Interviewer: The target is a glutathione S-transferase 1-like protein from Liolophura japonica.

Target sequence: MPAKYRLTYFNSRGRGEVIRLIFKVADEEFEDRRMTAEDWSSIKSETPFGQVPMLEVDGKVLAQSNTICRYLAREFGLAGKDVFEQARVDMFVDLVEDLLRPMVQILYEKDEIRKEEIKEKYAKETAPTILSQFEKHLAKNPSGFLVGDSLTWADLHFMNWLEKNWVGGKLPVETWNRFPKIKEHNKMVASLPRVKEWLETRPKTEL

Starting minibinder: SNITAEELIGKTRRFFAGEEDQSMEAVFEMIGDAQIIIKGDPNLTDDNRAILQEHLKMLQARFKEMLSYF

Designer: All structures and binding changes here are computed predictions, not measurements.

Interviewer: The first design changes the binder's Thr12 to Val, Glu25 to Met and Arg62 to Glu. Thr12 has no steady contact, Glu25 lies against the target's Phe10, Trp40, Gln51 and Val52, and Arg62 sits near its Lys115. Would the binder be predicted to bind better or worse?

Designer: Better, and this becomes the working design. Met25 keeps those neighbours, giving up a hydrogen bond to Val52's backbone, while Val12 and Glu62 make no steady contact. Methionine may suit that largely greasy patch, and a repulsion with Lys115 disappears, but the mutations share the credit.

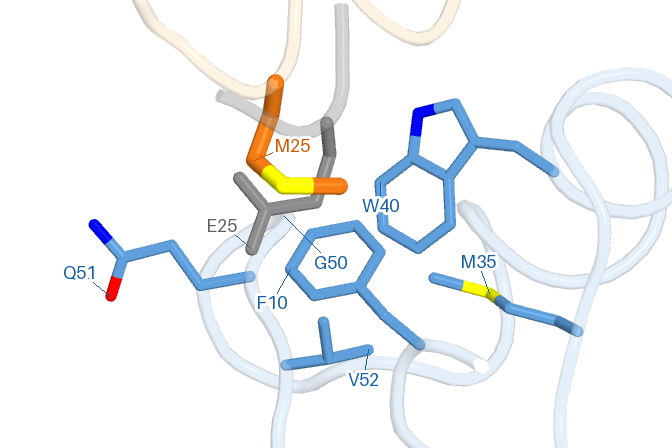
Glu25 to Met beside target Phe10, Trp40, Gln51 and Val52, with the old side chain gray, the new one orange and target residues blue. Dashes in these pictures mark polar contacts in a single prediction; only those that persist from model to model count as bonds in the text.

Interviewer: In the binder's second helix, Ile36 only grazes the target's Glu38 and Ser41. What is the expected outcome of Ile36 to Arg?

Designer: Much improved binding is predicted, so it carries forward. Arg36 itself only brushes Glu38, while farther off the binder's Lys64 regains a salt bridge to target Glu206. A positive charge near Glu38 may help, but the contacts don't explain so large a gain.

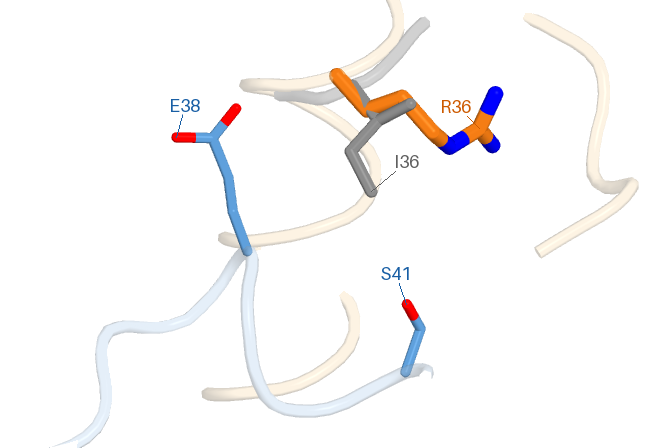
Ile36 to Arg near target Glu38 and Ser41.

Interviewer: Next come Arg36 to Ile, Glu62 to Arg, Ser68 to Tyr and Phe70 to Leu. Arg36 and Glu62 touch little, Ser68's backbone bonds to target Lys170, and Phe70 rests on target Val104 and Leu107. Is the prediction gain, loss or neutral?

Designer: Gain, and all four enter the working design. Tyr68 lies against the target's Lys170 and Leu207, and Leu70 keeps both hydrophobic partners. Ile36 now meets Glu38, and Arg62 hydrogen-bonds to Leu107's backbone. The tyrosine's added surface may help, though nothing isolates it.

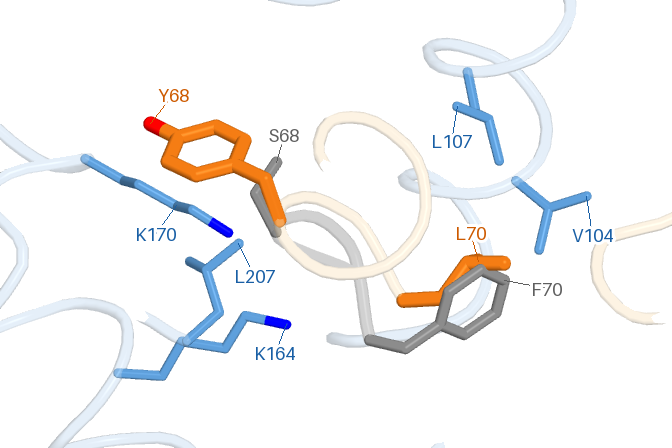
Phe70 to Leu and Ser68 to Tyr with target Val104, Leu107, Lys164, Lys170 and Leu207.

Interviewer: Characterise the predicted effect of Ile36 to Met, Phe63 to Ile and Glu65 to Met. On the target, Ile36 touches Glu38, Phe63 touches Phe10, and Glu65 touches Leu107 and pairs with Lys115.

Designer: Unfavourable: modelled binding suffers. Met36 and Met65 keep the packing, but the salt bridge goes and Ile63 no longer reaches Phe10. Losing that contact between aromatic rings is one plausible cost.

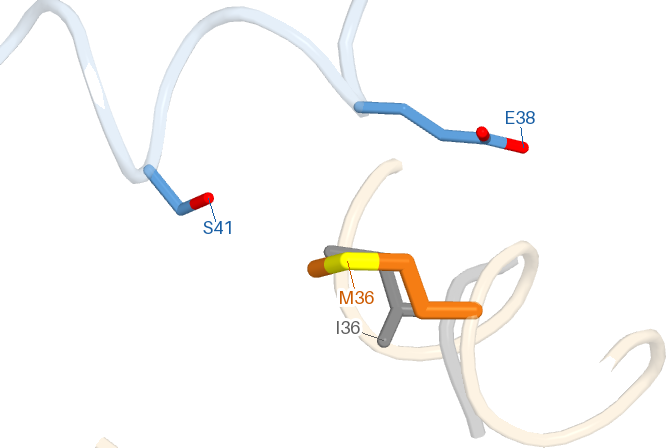
Ile36 to Met near target Glu38 and Ser41.

Interviewer: The binder's Met25 nestles among target Phe10, Trp40, Gln51 and Val52. Would predicted binding be better or worse after Met25 to Asp?

Designer: Worse, apparently. Asp25 forms hydrogen bonds with Trp40 and the backbone of Val52, yet loses Phe10. I infer that a short, charged side chain covers this patch poorly, and the new bonds don't compensate.

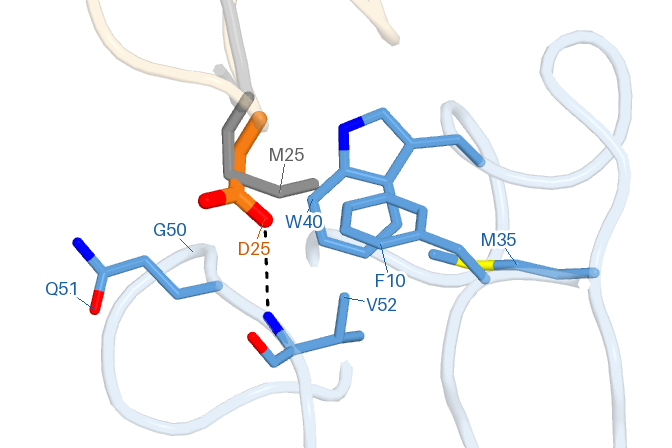
Met25 to Asp among target Phe10, Trp40, Gln51 and Val52.

Interviewer: Now Phe28 to Tyr, Glu29 to Ala, Phe63 to Tyr and Tyr69 to Arg. Both phenylalanines touch the target's Phe10, and Phe28 also meets its Met35, Thr36, Ala37 and Trp40. Glu29 pairs with target Lys44, and Tyr69 covers target Met103, Ile106 and Leu107. What outcome is expected?

Designer: Greatly diminished binding is expected. The new tyrosines keep their partners, and Tyr28 adds hydrogen bonds to the target's backbone. But Ala29 loses the salt bridge, while Arg69 leaves Ile106 and brings positive charge near target Lys119. Either could outweigh the added bonds.

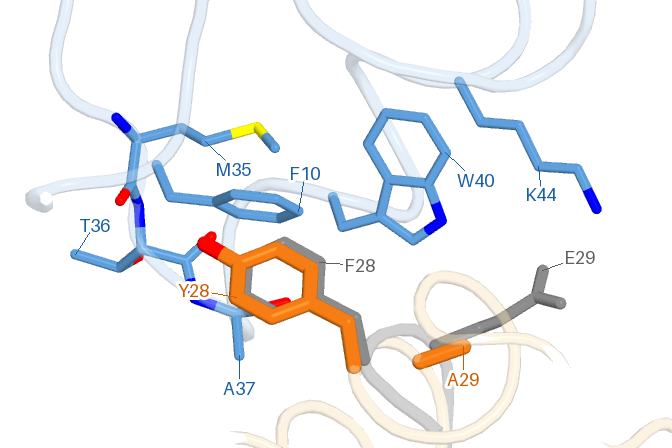
Phe28 to Tyr and Glu29 to Ala with target Phe10, Met35, Ala37, Trp40 and Lys44.

Interviewer: In the binder's third helix, take Arg62 to Gln, Glu65 to Ala and Met66 to Tyr. All three touch target Leu107, with Glu65 also reaching Lys115 and Met66 reaching Tyr108. Would you label the prediction gain, loss or neutral?

Designer: Loss. Tyr66 keeps methionine's partners, but Gln62 has no steady contact and Ala65 scarcely reaches Leu107. Thinner coverage of that leucine may matter, or the rigid ring may fit less well.

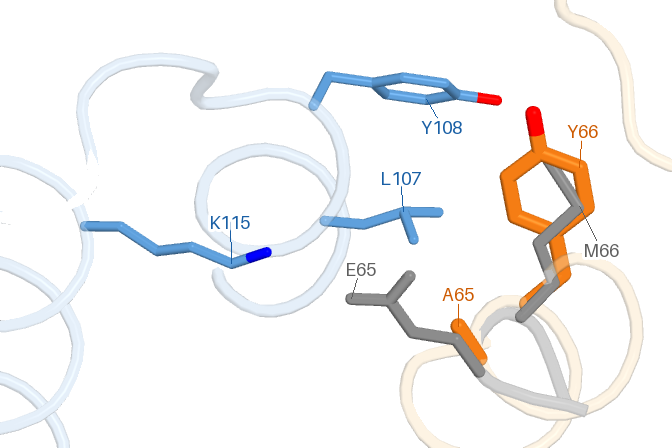
Met66 to Tyr and Glu65 to Ala with target Leu107, Tyr108 and Lys115.

Interviewer: Characterise the computed effect of Ser1 to Tyr, Met25 to Val, Phe28 to Asp and Arg62 to Met. Ser1 skims target Ser41, Met25 and Phe28 share target Phe10 and Trp40, and Arg62 bonds to target Leu107.

Designer: Very unfavourable: predicted binding suffers badly. Tyr1 and Met62 touch little or nothing. Val25 loses Gln51 and Val52, and Asp28 retains only Phe10. Shrinking both side chains, and charging one, probably strips the hydrophobic centre of the interface.

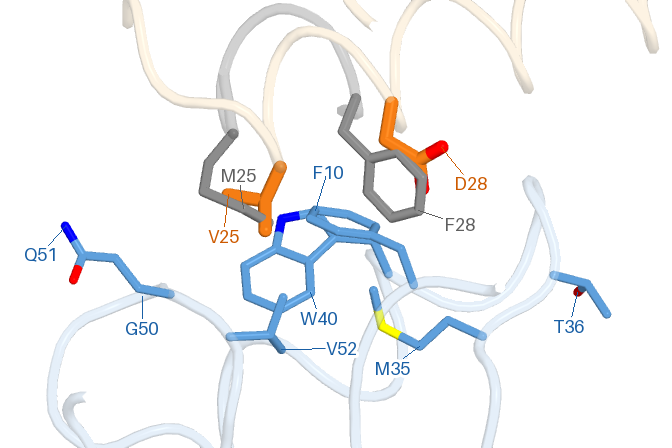
Met25 to Val and Phe28 to Asp with target Phe10, Met35, Trp40, Gln51 and Val52.

Interviewer: Next are Gln35 to Asp, Arg62 to Ser, Lys64 to Arg and Leu67 to Val. On the target, Gln35 touches Glu38, Arg62 touches Leu107, Lys64 pairs with Glu206, and Leu67 meets Ser12, Lys164 and Leu207. Better or worse, by prediction?

Designer: Worse. Asp35 puts negative charge beside Glu38, Ser62 loses contact, Arg64 trades the salt bridge for Leu207, and Val67 keeps only Leu207. Repulsion and lost packing could both contribute.

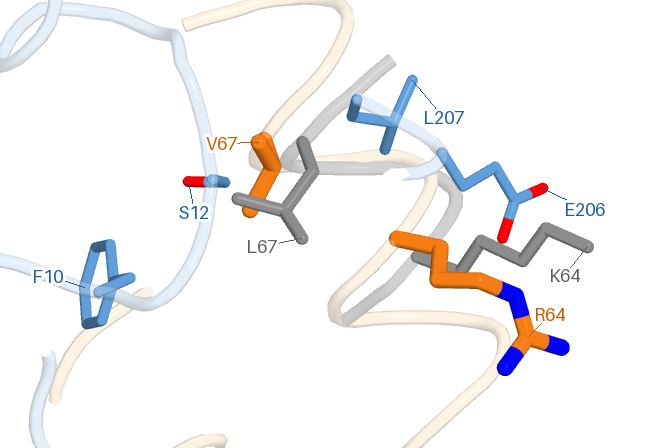
Leu67 to Val and Lys64 to Arg with target Ser12, Glu206 and Leu207.

Interviewer: What is expected of Phe28 to Tyr, Ile31 to Arg, Gly32 to Phe and Lys39 to Tyr? Phe28 sits between target Phe10 and Trp40, Ile31 touches target Ala37, Gly32 lies just off it, and Lys39 pairs with target Glu38.

Designer: Binding is predicted to be far weaker. Tyr28 loses Thr36 and Ala37, Arg31 and Tyr39 make no steady contact, and Phe32 meets the target's Glu38 and Asp39. The binder's Gln35 and Ile36 also leave Glu38, suggesting that the added bulk displaces this helix.

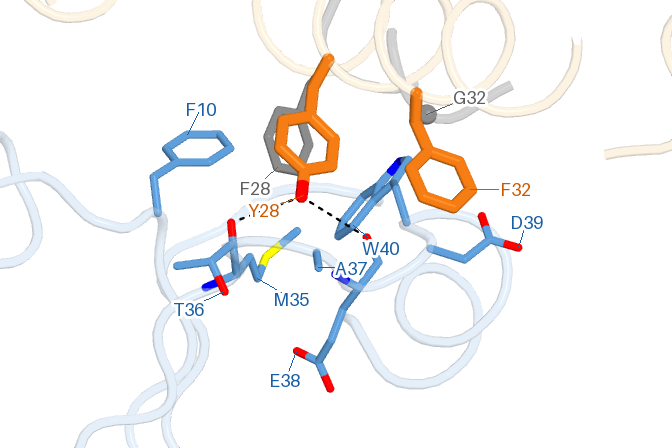
Phe28 to Tyr and Gly32 to Phe with target Phe10, Met35, Ala37, Glu38, Asp39 and Trp40.

Interviewer: The binder's Glu65 touches target Leu107 and forms a salt bridge with Lys115. Is Glu65 to Arg a predicted gain, loss or neutral?

Designer: Neutral, so the working design keeps glutamate. Arg65 hardly touches Leu107, the bridge disappears, and the binder's Arg62 lets go of Leu107 too. These contacts seem dispensable, which makes them less convincing explanations for the earlier losses.

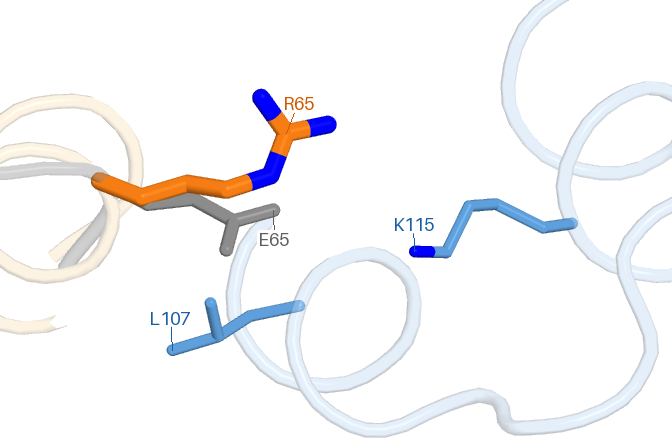
Glu65 to Arg near target Leu107 and Lys115.

Interviewer: Characterise the modelled effect of Met24 to Leu, Phe28 to Pro, Leu67 to His and Leu70 to Ile. On the target, Met24 and Phe28 share Phe10, Leu67 touches Ser12 and Leu207, and Leu70 covers Val104 and Leu107.

Designer: Strongly unfavourable: binding is predicted to fall sharply. His67 adds a hydrogen bond to Ser12, but Leu24 leaves Phe10, Pro28 touches only Phe10, and Ile70 loses both hydrophobic partners. Proline may also distort the helix, since it lacks a backbone amide hydrogen.

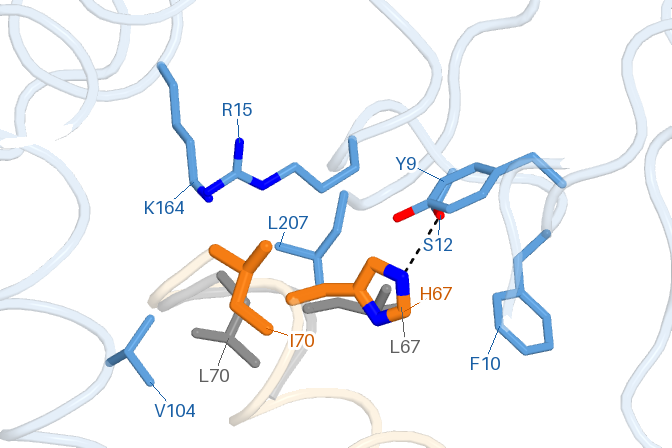
Leu67 to His and Leu70 to Ile with target Ser12, Val104, Lys164 and Leu207.

Interviewer: Then Gly18 to Asp, Phe28 to Tyr, Gly32 to Ile and Leu67 to Tyr. Gly18 grazes target Lys110 and Gly32 grazes target Ala37 and Glu38. Phe28 spans target Phe10 to Trp40, and Leu67 touches target Ser12 and Leu207. Would predicted binding be better or worse?

Designer: Much worse. Asp18 reaches Lys110, Ile32 meets Ala37 and Trp40, and Tyr67 extends to the target's Arg13 and Gly14. However, Tyr28 loses Thr36 and Ala37, and the binder's Ile31, Gln35 and Ile36 lose their contacts. Crowding at position 32 is again a possible cause.

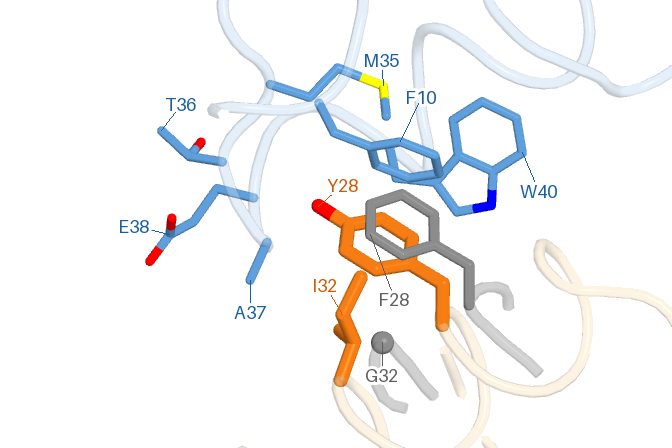
Phe28 to Tyr and Gly32 to Ile with target Phe10, Met35, Thr36, Ala37 and Trp40.

Interviewer: What outcome is expected from Glu29 to Asn, Ile36 to Phe, Arg62 to Asn and Phe63 to Trp? Their current target partners are Trp40 and Lys44 for Glu29, then Glu38, Leu107 and Phe10 respectively.

Designer: The prediction is diminished binding. Asn29 keeps Trp40 and Trp63 keeps Phe10, but Phe36 and Asn62 touch little or nothing. Uncharged asparagine cannot form the salt bridge to Lys44, which may account for part of the drop.

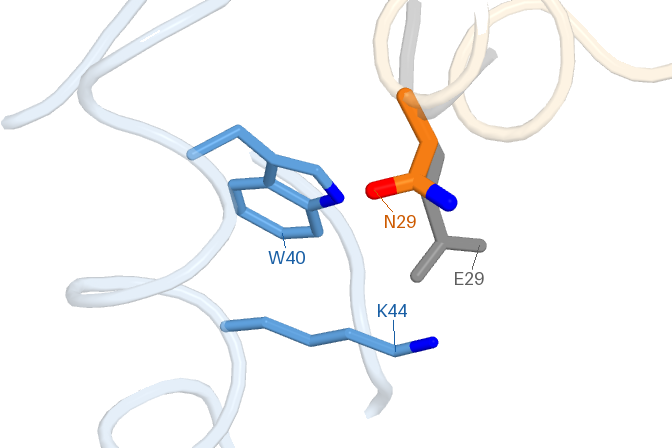
Glu29 to Asn beside target Trp40 and Lys44.

Interviewer: The binder's Lys39 lies against target Glu38 in a salt bridge. Label the prediction for Lys39 to Arg as gain, loss or neutral.

Designer: Neutral, and lysine stays. Arg39 keeps the bridge with less packing, so either positive side chain appears to serve.

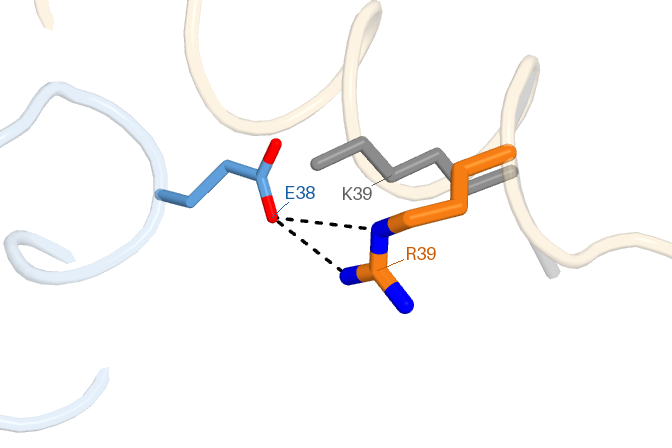
Lys39 to Arg beside target Glu38.

Interviewer: Characterise the predicted effect of Gln22 to Phe, Met25 to Glu, Lys64 to Ala and Glu65 to Arg. On the target, Gln22 touches Tyr108, Met25 sits by Phe10 and Val52, Lys64 pairs with Glu206, and Glu65 with Lys115.

Designer: Unfavourable: computed binding suffers. Phe22 keeps only a backbone bond to Tyr108, Glu25 swaps packing on Val52 for a hydrogen bond, and both salt bridges go. Arg65 alone is neutral, so suspicion falls on the other three.

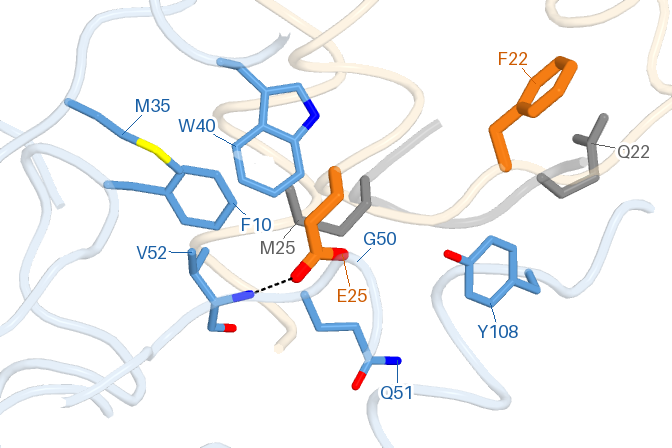
Met25 to Glu and Gln22 to Phe with target Phe10, Trp40, Gln51, Val52 and Tyr108.

Interviewer: The binder's Gly32 makes only glancing contact with target Ala37 and Glu38. Would the binder be expected to bind better or worse after Gly32 to Arg?

Designer: Worse, apparently. Arg32 touches Ala37 and hydrogen-bonds to target Ser41, but the binder's Met25 loses Val52, and its Gln35 and Ile36 lose Glu38. Every larger residue tried here accompanies that retreat from Glu38, so glycine probably lets the helix sit close.

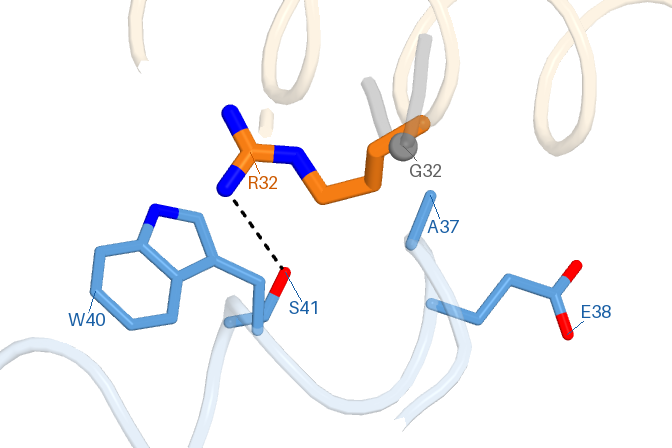
Gly32 to Arg near target Ala37, Glu38, Trp40 and Ser41.

Interviewer: Which design is best overall?

Designer: The third, predicted to bind far better than the start. It retains Thr12 to Val, Glu25 to Met, Ser68 to Tyr and Phe70 to Leu.

Final sequence: SNITAEELIGKVRRFFAGEEDQSMMAVFEMIGDAQIIIKGDPNLTDDNRAILQEHLKMLQARFKEMLYYL

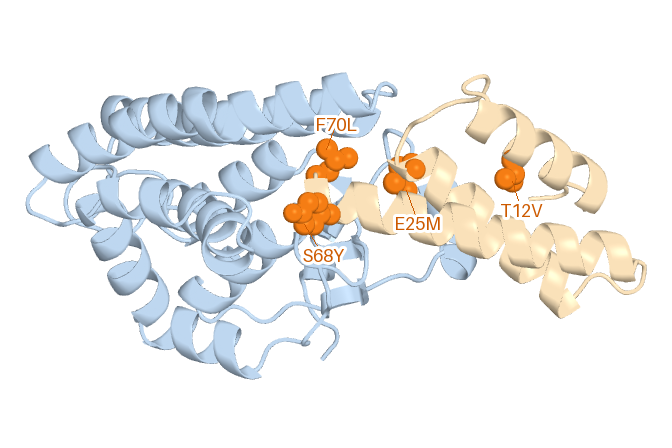
The final complex, with the target pale blue, the binder pale orange and side chains that differ from the start as orange spheres.

Interviewer: What does this target want from a binder?

Designer: The predictions favour hydrophobic cover of two target patches. Around Phe10 and Trp40, they favour a long, uncharged Met25 and an aromatic Phe28 on the binder, supported by Met24 and Phe63. Around Leu107, they favour the binder's Met66, Tyr69 and Leu70, with Leu67 and Tyr68 reaching target Leu207. Much of this is inferred from grouped mutations.

At the edges, they favour complementary charges: binder Glu29 for target Lys44, Lys64 for Glu206, and lysine or arginine at 39 for Glu38. Position 65 tolerates either charge. They disfavour aspartate at 25 and bulk at 32, and every design that replaces Phe28, even with tyrosine, fares far worse, though always alongside other mutations. The predictions also argue against trading close packing for an extra hydrogen bond.